The surface covered by this nanobody lay on a bacterial CYTH domain-containing protein, where one face of a helix met neighboring strands and loops in a mix of charged, aliphatic and aromatic side chains. All structures and binding changes here came from computed predictions of each variant's interface, and none was measured.

Target sequence: MSNIEYEAKIYDVIPADIVAKLARLGAKEIGSYNFRRYVFDTIPATPNRWVRLRSDGQHATLTVKEITAEAIDGTHEWEVEVSDLETTLEILAKIGIKPRGYQENKRQEYNLGGVQVVIDYWPKLKPYIEIEGNSAKEVINTAKLLGYAEDDLTTKNTTELYQDIGIDIEKMLELTFNSVVEDRMFT

Starting nanobody: DVQLVESGGGLVQPGGSLRLSCAASGFTFSSYYMGWFRQAPGKEREFIGSIHPGGLFIFYAVSEKGRFTISRDNSKNTLYLQMNSLRPEDTAVYYCAAAKGPSTRSVEYWGQGTLVTVSS

The two are predicted to dock like this:
Amino acid sequence: MSNIEYEAKIYDVIPADIVAKLARLGAKEIGSYNFRRYVFDTIPATPNRWVRLRSDGQHATLTVKEITAEAIDGTHEWEVEVSDLETTLEILAKIGIKPRGYQENKRQEYNLGGVQVVIDYWPKLKPYIEIEGNSAKEVINTAKLLGYAEDDLTTKNTTELYQDIGIDIEKMLELTFNSVVEDRMFT
Amino acid sequence: DVQLVESGGGLVQPGGSLRLSCAASGFTFSSYYMGWFRQAPGKEREFIGSIHPGGLFIFYAVSEKGRFTISRDNSKNTLYLQMNSLRPEDTAVYYCAAAKGPSTRSVEYWGQGTLVTVSS
């Protein structure tokens, strides 16, 4: 299977309205998650490519993300499940890969006719939805079902959304709902 | 009963060096992130850096990069802060902290602090 993700976001939504629309459309509620993650640069550091070690409390994943274009199909992801987050962190550190940040977010996940629709919450951001499907057309059509036009979609990643509100999360050691610590870097 | 006791503070001239120690007791030191904070008069408490329980990596505040070195000795239950090239703006009370995770909101224990004064 290709590692290409077909995804786009709609920023600044009202979660209750989205939940109601998803329910009317017959979407299946998959779950609600409190994520925490360590974020790493690649070696050497490469623009638009980074590493994520993330846990939802029951499962942990190790992921490389890469943005190759500003398009719905412009985000690539290589992901595996790992059995133990702390041991994985230690393995990475032993081979010279140290975390540059620690982050939290919350997610409500739905499946709408085989398309993933999530509502994401990040510290200091307005809630947004993300639609991930099997093609760009599927993503756009799902947005339309939720009452949005194609022009409402953005392919910006979360770092770029923070940049739009004047926050550089790459300079933050910690990005959590109860704390935002600036001018701190992992070394 | 948990104790974190900082020592090594004092008066130092600009450009000088100090080494702070934090002696820990009453908990399993090797299972905690250990960190240093400081608070100058009239300012909010500022994160300096923290070190992984096993010593595998160290988080530093960007402003402190290159001048300060954090280390730990788990056999002695002791955290260290080596401060070099000290400046008058480094004058503060320095605090040792113990946390279950990397977040500053997960700090469970604080020391009482040791004063560092940098002046000619």
């Amino acid at each position: 299977m290709s590692n290409i993700e077909y995804e786009a976001k709609i920023y600044d939504v009202i979660p209750a309205d989205i939940v109601a629309k998803l329910a009317r459309l017959g979407a299946k509620e998959i779950g609600s998650y409190n994520f925490r993650r360590y974020v790493f640069d690649t070696i050497p550091a490469t623009p638009n490519r980074w590493v994520r070690l993330r846990s939802d409390g029951q499962h942990a994943t190790l992921t490389v993300k890469e943005i190759t274009a500003e398009a719905i199909d412009g985000t690539h992801e290589w992901e595996v499940e790992v059995s133990d987050l702390e041991t994985t962190l230690e393995i990475l550190a032993k081979i010279g890969i140290k975390p540059r940040g620690y982050q939290e977010n919350k997610r409500q996940e739905y499946n709408l006719g085989g398309v993933q629709v999530v509502i994401d919450y990040w510290p200091k951001l307005k809630p947004y939805i993300e639609i991930e499907g099997n093609s760009a057309k599927e993503v756009i059509n799902t947005a339309k079902l939720l009452g949005y036009a194609e022009d409402d979609l953005t392919t910006k990643n979360t770092t770029e959304l923070y940049q739009d509100i004047g926050i550089d999360i790459e300079k933050m050691l910690e990005l959590t709902f109860n704390s935002v610590v600036e001018d701190r870097m992992f070394t | 009963d948990v104790q974190l006791v900082e020592s090594g503070g004092g008066l130092v001239q600009p450009g000088g060096s100090l080494r702070l120690s934090c002696a820990a007791s009453g908990f399993t030191f090797s299972s905690y992130y250990m960190g240093w904070f400081r608070q100058a008069p009239g300012k909010e408490r500022e994160f300096i850096g923290s070190i992984h329980p096993g010593g595998l990596f160290i988080f530093y505040a960007v402003s402190e990069k290159g001048r300060f070195t954090i280390s730990r000795d788990n056999s002695k239950n002791t955290l260290y802060l080596q401060m070099n090239s000290l400046r008058p703006e480094d004058t503060a009370v320095y605090y040792c902290a113990a946390a279950k995770g990397p977040s500053t909101r997960s700090v469970e224990y604080w020391g009482q602090g040791t004063l560092v004064t940098v002046s000619s």

Residues are numbered sequentially along each chain, without an antibody numbering scheme. Each round mutated the parent sequence, meaning the best binder up to that point.

Round 1 changed Phe57 to Tyr in CDR2. The starting design had no reliable placement on the target, so the contacts of Phe57 were unknown. The predicted outcome for engagement of the target was a loss. The variant could not be placed either, leaving the cost of the added hydroxyl unexplained.

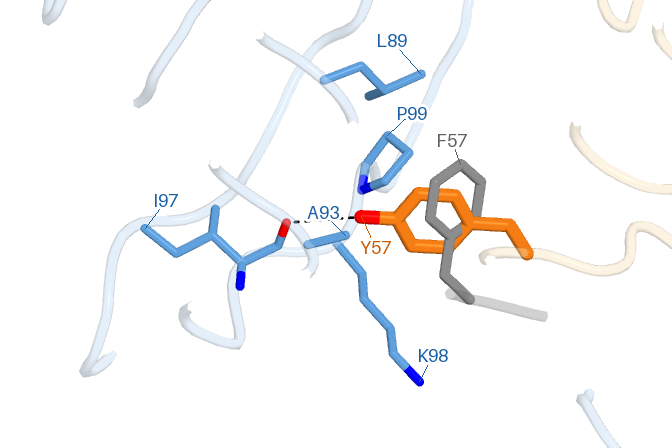
Phe57 to Tyr, with the old side chain gray, the new one orange and target residues, including Leu89, Lys98 and Pro99, blue. In every panel, a dashed line is a polar contact in that particular model; the description keeps to bonds found in a majority of the models.

Round 2 changed Ser103, a CDR3 residue whose partners were likewise unknown, to Arg. This binder was predicted to underperform the parent sequence. Its position remained uncertain, so no contact explained the result, and the starting design was kept.

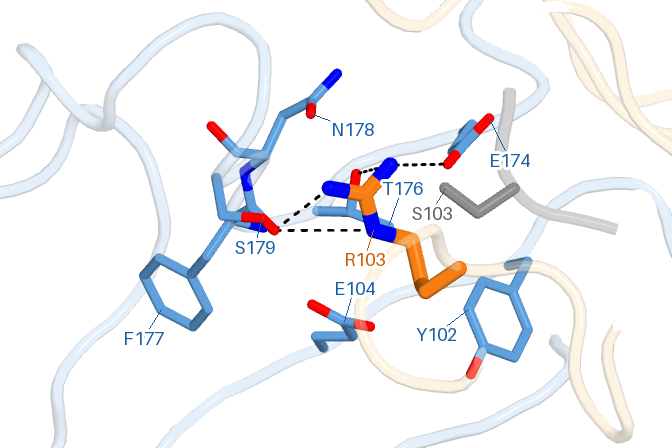
Ser103 to Arg, near target Tyr102, Glu174 and Thr176.

Round 3 combined Gly54 to Lys in CDR2 with Thr104 to Ser in CDR3, neither old residue having assignable contacts. When the pair was modeled, the complex was stabilized. Lys54 lay against target Glu90 on the helix and formed a salt bridge with it, while Ser104 hydrogen-bonded to target Glu174 through both backbone and side chain. A positive charge and a small hydrogen-bond donor plausibly suited these acidic sites, though neither mutation could be credited alone. Both were carried forward.

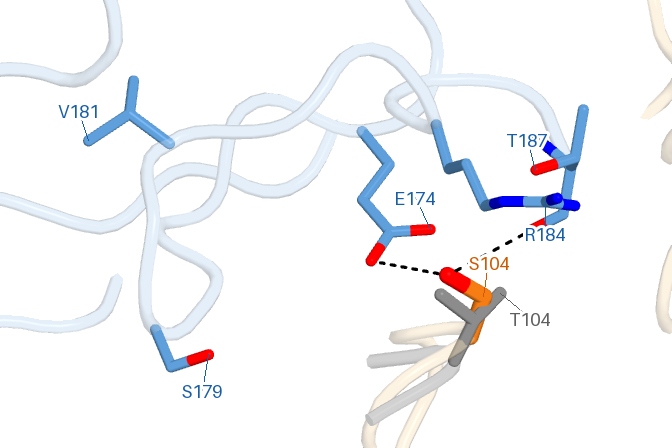
Thr104 to Ser, near target Glu174, Ser179 and Arg184.

Round 4 changed Lys100 to Leu and Ser104 to Gly in CDR3. Lys100 had no consistent target partner, whereas Ser104 bonded to target Glu174. The model indicated severely impaired binding. The variant had no dependable placement, perhaps because the serine hydroxyl was gone and the loop more flexible, although Leu100 may have contributed.

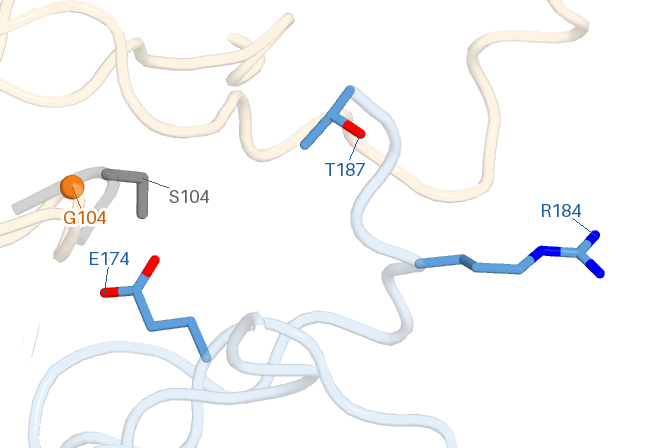
Ser104 to Gly, near target Glu174, Arg184 and Thr187.

Round 5 changed Leu56 to His in CDR2. The leucine had rested against Glu90, Ala93 and Lys94 of the target helix. In summary, the prediction was a large setback. No new contacts could be trusted, but a polar ring probably made a poor substitute for leucine against the alanine methyl and the hydrocarbon stems of its charged neighbors.

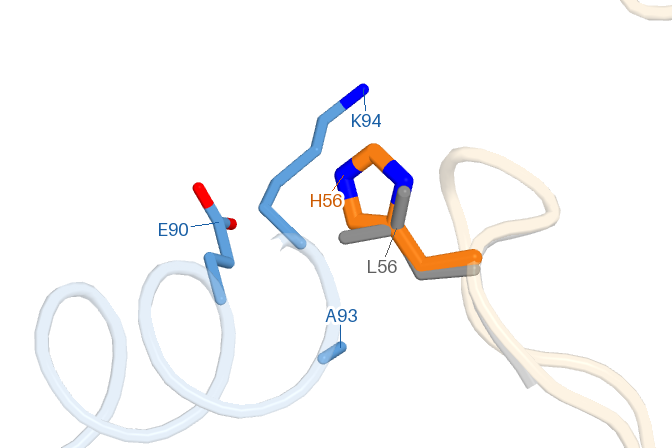
Leu56 to His, overlaid on the parent's pose beside target Glu90, Ala93 and Lys94.

Round 6 changed Leu56 to Tyr, at the same patch of target Glu90, Ala93 and Lys94. The modeled interface was plausibly far less stable. The binder lacked a clear position, suggesting that a larger aromatic side chain could not reproduce the fit of leucine.

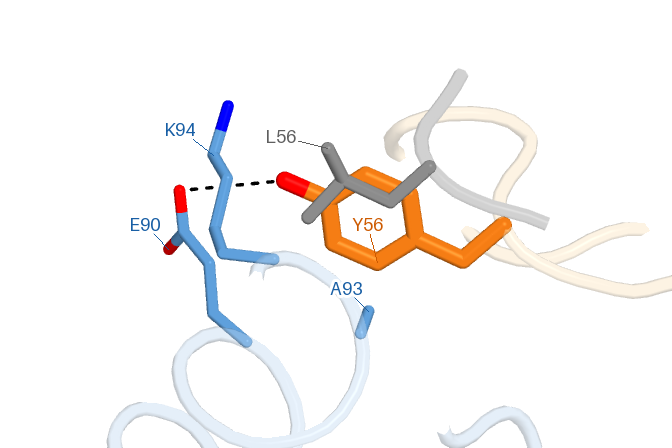
Leu56 to Tyr, beside target Glu90, Ala93 and Lys94.

Round 7 paired Tyr33 to Lys in CDR1 with Leu56 to Asn. Tyr33 had hydrogen-bonded to target Tyr38, and Leu56 had covered the helix patch. The computed outcome for target engagement was a heavy loss. No reliable arrangement emerged, and losing the hydrogen bond, the nonpolar contact or both could have been responsible.

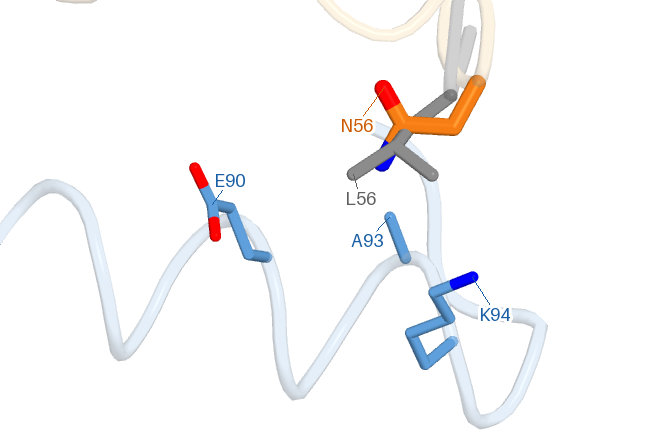
Leu56 to Asn, overlaid on the parent's pose beside target Glu90, Ala93 and Lys94.

Round 8 combined Leu56 to His, at the helix patch, with Pro102 to Tyr in CDR3. The proline had nestled against target Tyr38 and Tyr102. This binder was predicted to fall far short of the parent sequence, and its contacts were unresolved. His56 had already been very damaging alone, so the round said little about the proline.

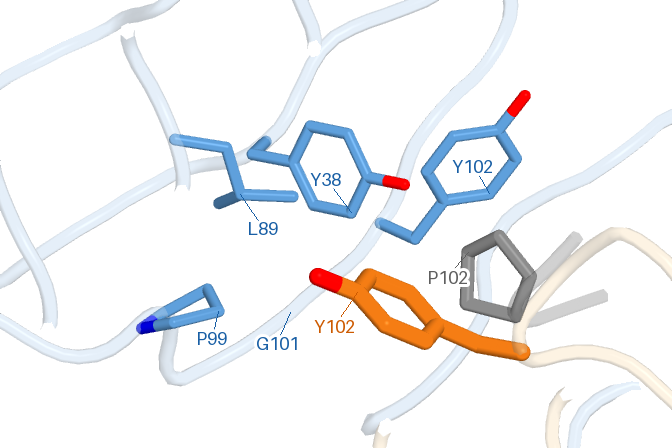
Binder Pro102 to Tyr, overlaid on the parent's pose near target Tyr38, Pro99 and Tyr102.

Round 9 changed Leu56 to Ser and Phe57 to Trp. Next to the leucine's helix contacts, Phe57 had touched target Leu89, Lys98 and Pro99. When these mutations were modeled, the complex was strongly destabilized and had no settled geometry. Shrinking one side chain while enlarging its neighbor may have spoiled a continuous nonpolar surface.

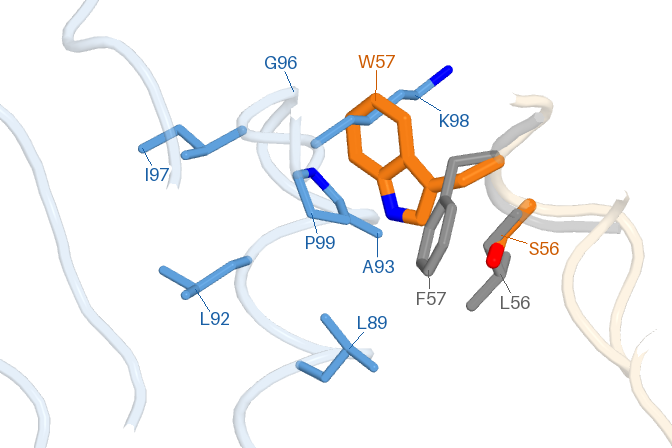
Leu56 to Ser and Phe57 to Trp, overlaid on the parent's pose near target Leu89, Ala93, Lys98 and Pro99.

Round 10 changed Phe59 to Tyr in CDR2 and Ser103 to Asn. Phe59 had leaned on target Leu173, and Ser103 had hydrogen-bonded to target Glu174. The model reported greatly impaired binding, without a trustworthy placement. A hydroxyl near the target leucine or a longer donor at the glutamate might each have fitted poorly, but their effects were not separated.

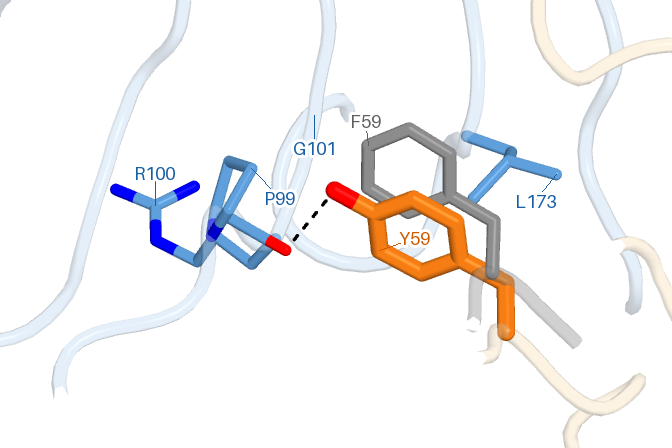
Phe59 to Tyr, near target Pro99, Gly101 and Leu173.

Round 11 changed Tyr33 to His and Ser103 to Thr, replacing the hydrogen-bond partners of target Tyr38 and Glu174, respectively. The prediction amounted to a setback, and the new contacts could not be established. Both replacements can form hydrogen bonds, so reach or shape may have mattered at one or both sites. The round 3 design remained the parent sequence.

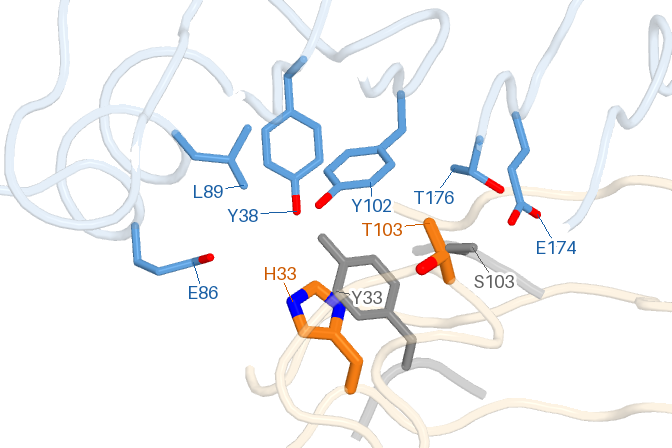
Tyr33 to His and Ser103 to Thr, with target Tyr38, Glu86 and Glu174.

Round 12 changed Gly101 to Ile in CDR3, where the glycine had made no persistent target contact. The modeled interface was plausibly more stable. Ile101 lay against target Tyr102, probably supplying nonpolar surface to a ring that glycine could not reach. The mutation was carried forward.

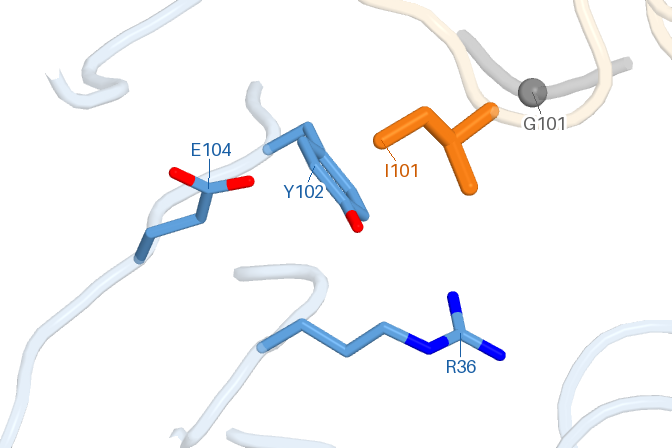
Binder Gly101 to Ile, near target Arg36, Tyr102 and Glu104.

Round 13 changed Leu56 to Ile, with the leucine still touching target Glu90, Ala93 and Lys94. The expected outcome for engagement was a loss. Ile56 kept target Glu90 and Ala93 but exchanged Lys94 for Leu89, while binder Phe57 gained contact with target Tyr38. Branching closer to the backbone apparently shifted the fit unfavorably despite similar hydrophobicity, and leucine stayed.

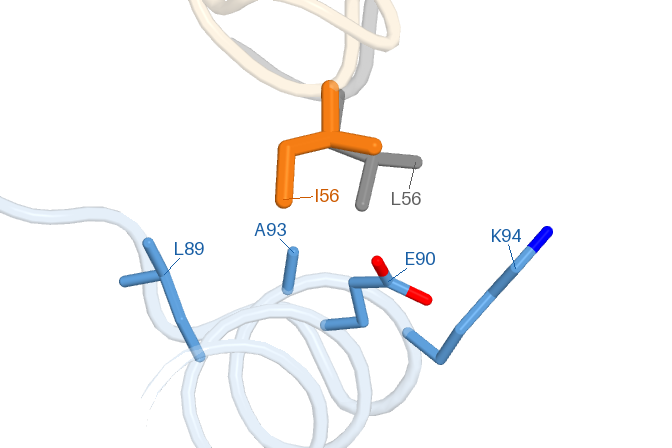
Leu56 to Ile, beside target Leu89, Glu90, Ala93 and Lys94.

Round 14 changed Phe57 to Val and Ile101 to Asp. Phe57 had met target Leu89, Lys98 and Pro99, and Ile101 had met target Tyr102. The binder was predicted to underperform the parent sequence by a wide margin, and it could not be placed reliably. Removing the ring, putting a charge at a nonpolar contact, or both may have been the cause.

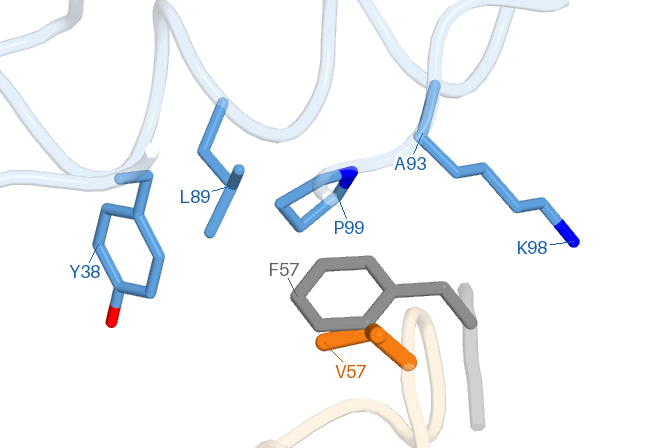
Phe57 to Val, near target Tyr38, Leu89, Lys98 and Pro99.

Round 15 changed Ile101, the residue against target Tyr102, to Thr. When this was modeled, the complex was essentially unaffected. Thr101 preserved that contact and also reached target Arg36, suggesting that a smaller, more polar branched side chain could serve about equally well. The parent sequence kept isoleucine.

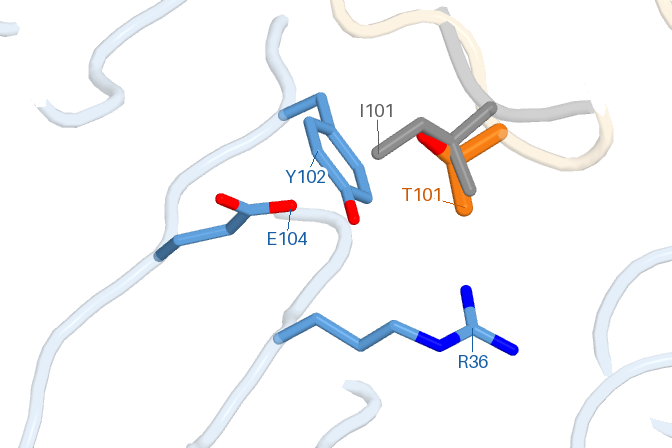
Ile101 to Thr, near target Arg36, Tyr102 and Glu104.

Round 16 changed Arg105 to Ser in CDR3. The arginine had lain along target Asn178 and Ser179. The model indicated improved binding. Ser105 touched only Asn178, so the contacts did not explain the gain, although a short neutral side chain may have been easier to accommodate than a long charged one with no salt bridge to the target. The mutation was kept.

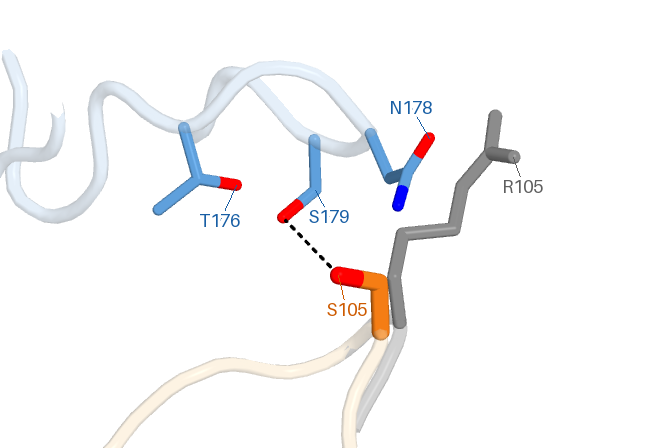
Arg105 to Ser, near target Thr176, Asn178 and Ser179.

The best design overall carried Gly54 to Lys, Gly101 to Ile, Thr104 to Ser and Arg105 to Ser. Its predicted binding ranked far above that of the start, with moderate confidence in the interface.

Final nanobody: DVQLVESGGGLVQPGGSLRLSCAASGFTFSSYYMGWFRQAPGKEREFIGSIHPKGLFIFYAVSEKGRFTISRDNSKNTLYLQMNSLRPEDTAVYYCAAAKIPSSSSVEYWGQGTLVTVSS

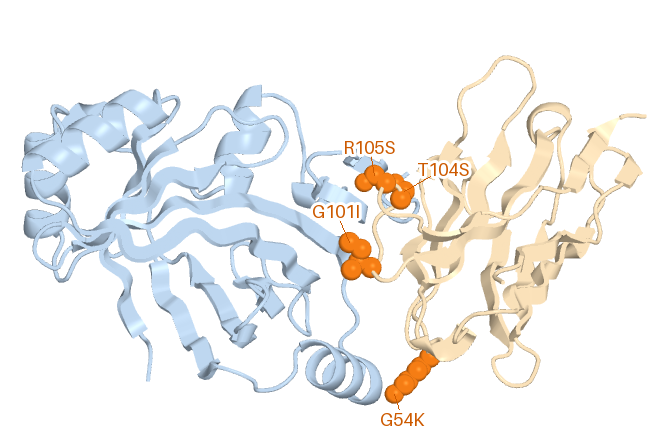
The final complex, with the target pale blue, the binder pale orange and side chains that differ from the start as orange spheres.

Along the target helix and adjoining loop, the predictions favored a largely nonpolar CDR2, with Leu56 against target Glu90, Ala93 and Lys94, and Phe57 against target Leu89, Lys98 and Pro99. Leucine was the best-supported preference, since His, Tyr and Ile each did worse as single mutations. Nearby, binder Lys54 supplied a positive charge for target Glu90, Phe59 covered target Pro99, Gly101 and Leu173, and Tyr33 bonded to target Tyr38. Other modeled contacts went untested: binder His52 met target Glu86 and Glu90, and framework Tyr60, Glu64 and Phe68 held target Arg184.

In CDR3, the predictions favored Ile or Thr at 101, beside Pro102, to cover the target's tyrosine patch. They then favored small polar residues, with Ser103 and Ser104 bonding to target Glu174 and Ser105 touching target Asn178. They argued against replacing Leu56, against Tyr at 57 and against Arg at 103 or 105. Replacing Tyr33, Phe59 or Pro102, or using Asp at 101 or Gly at 104, also appeared in poorer designs, but only alongside other mutations, so those cautions were less certain.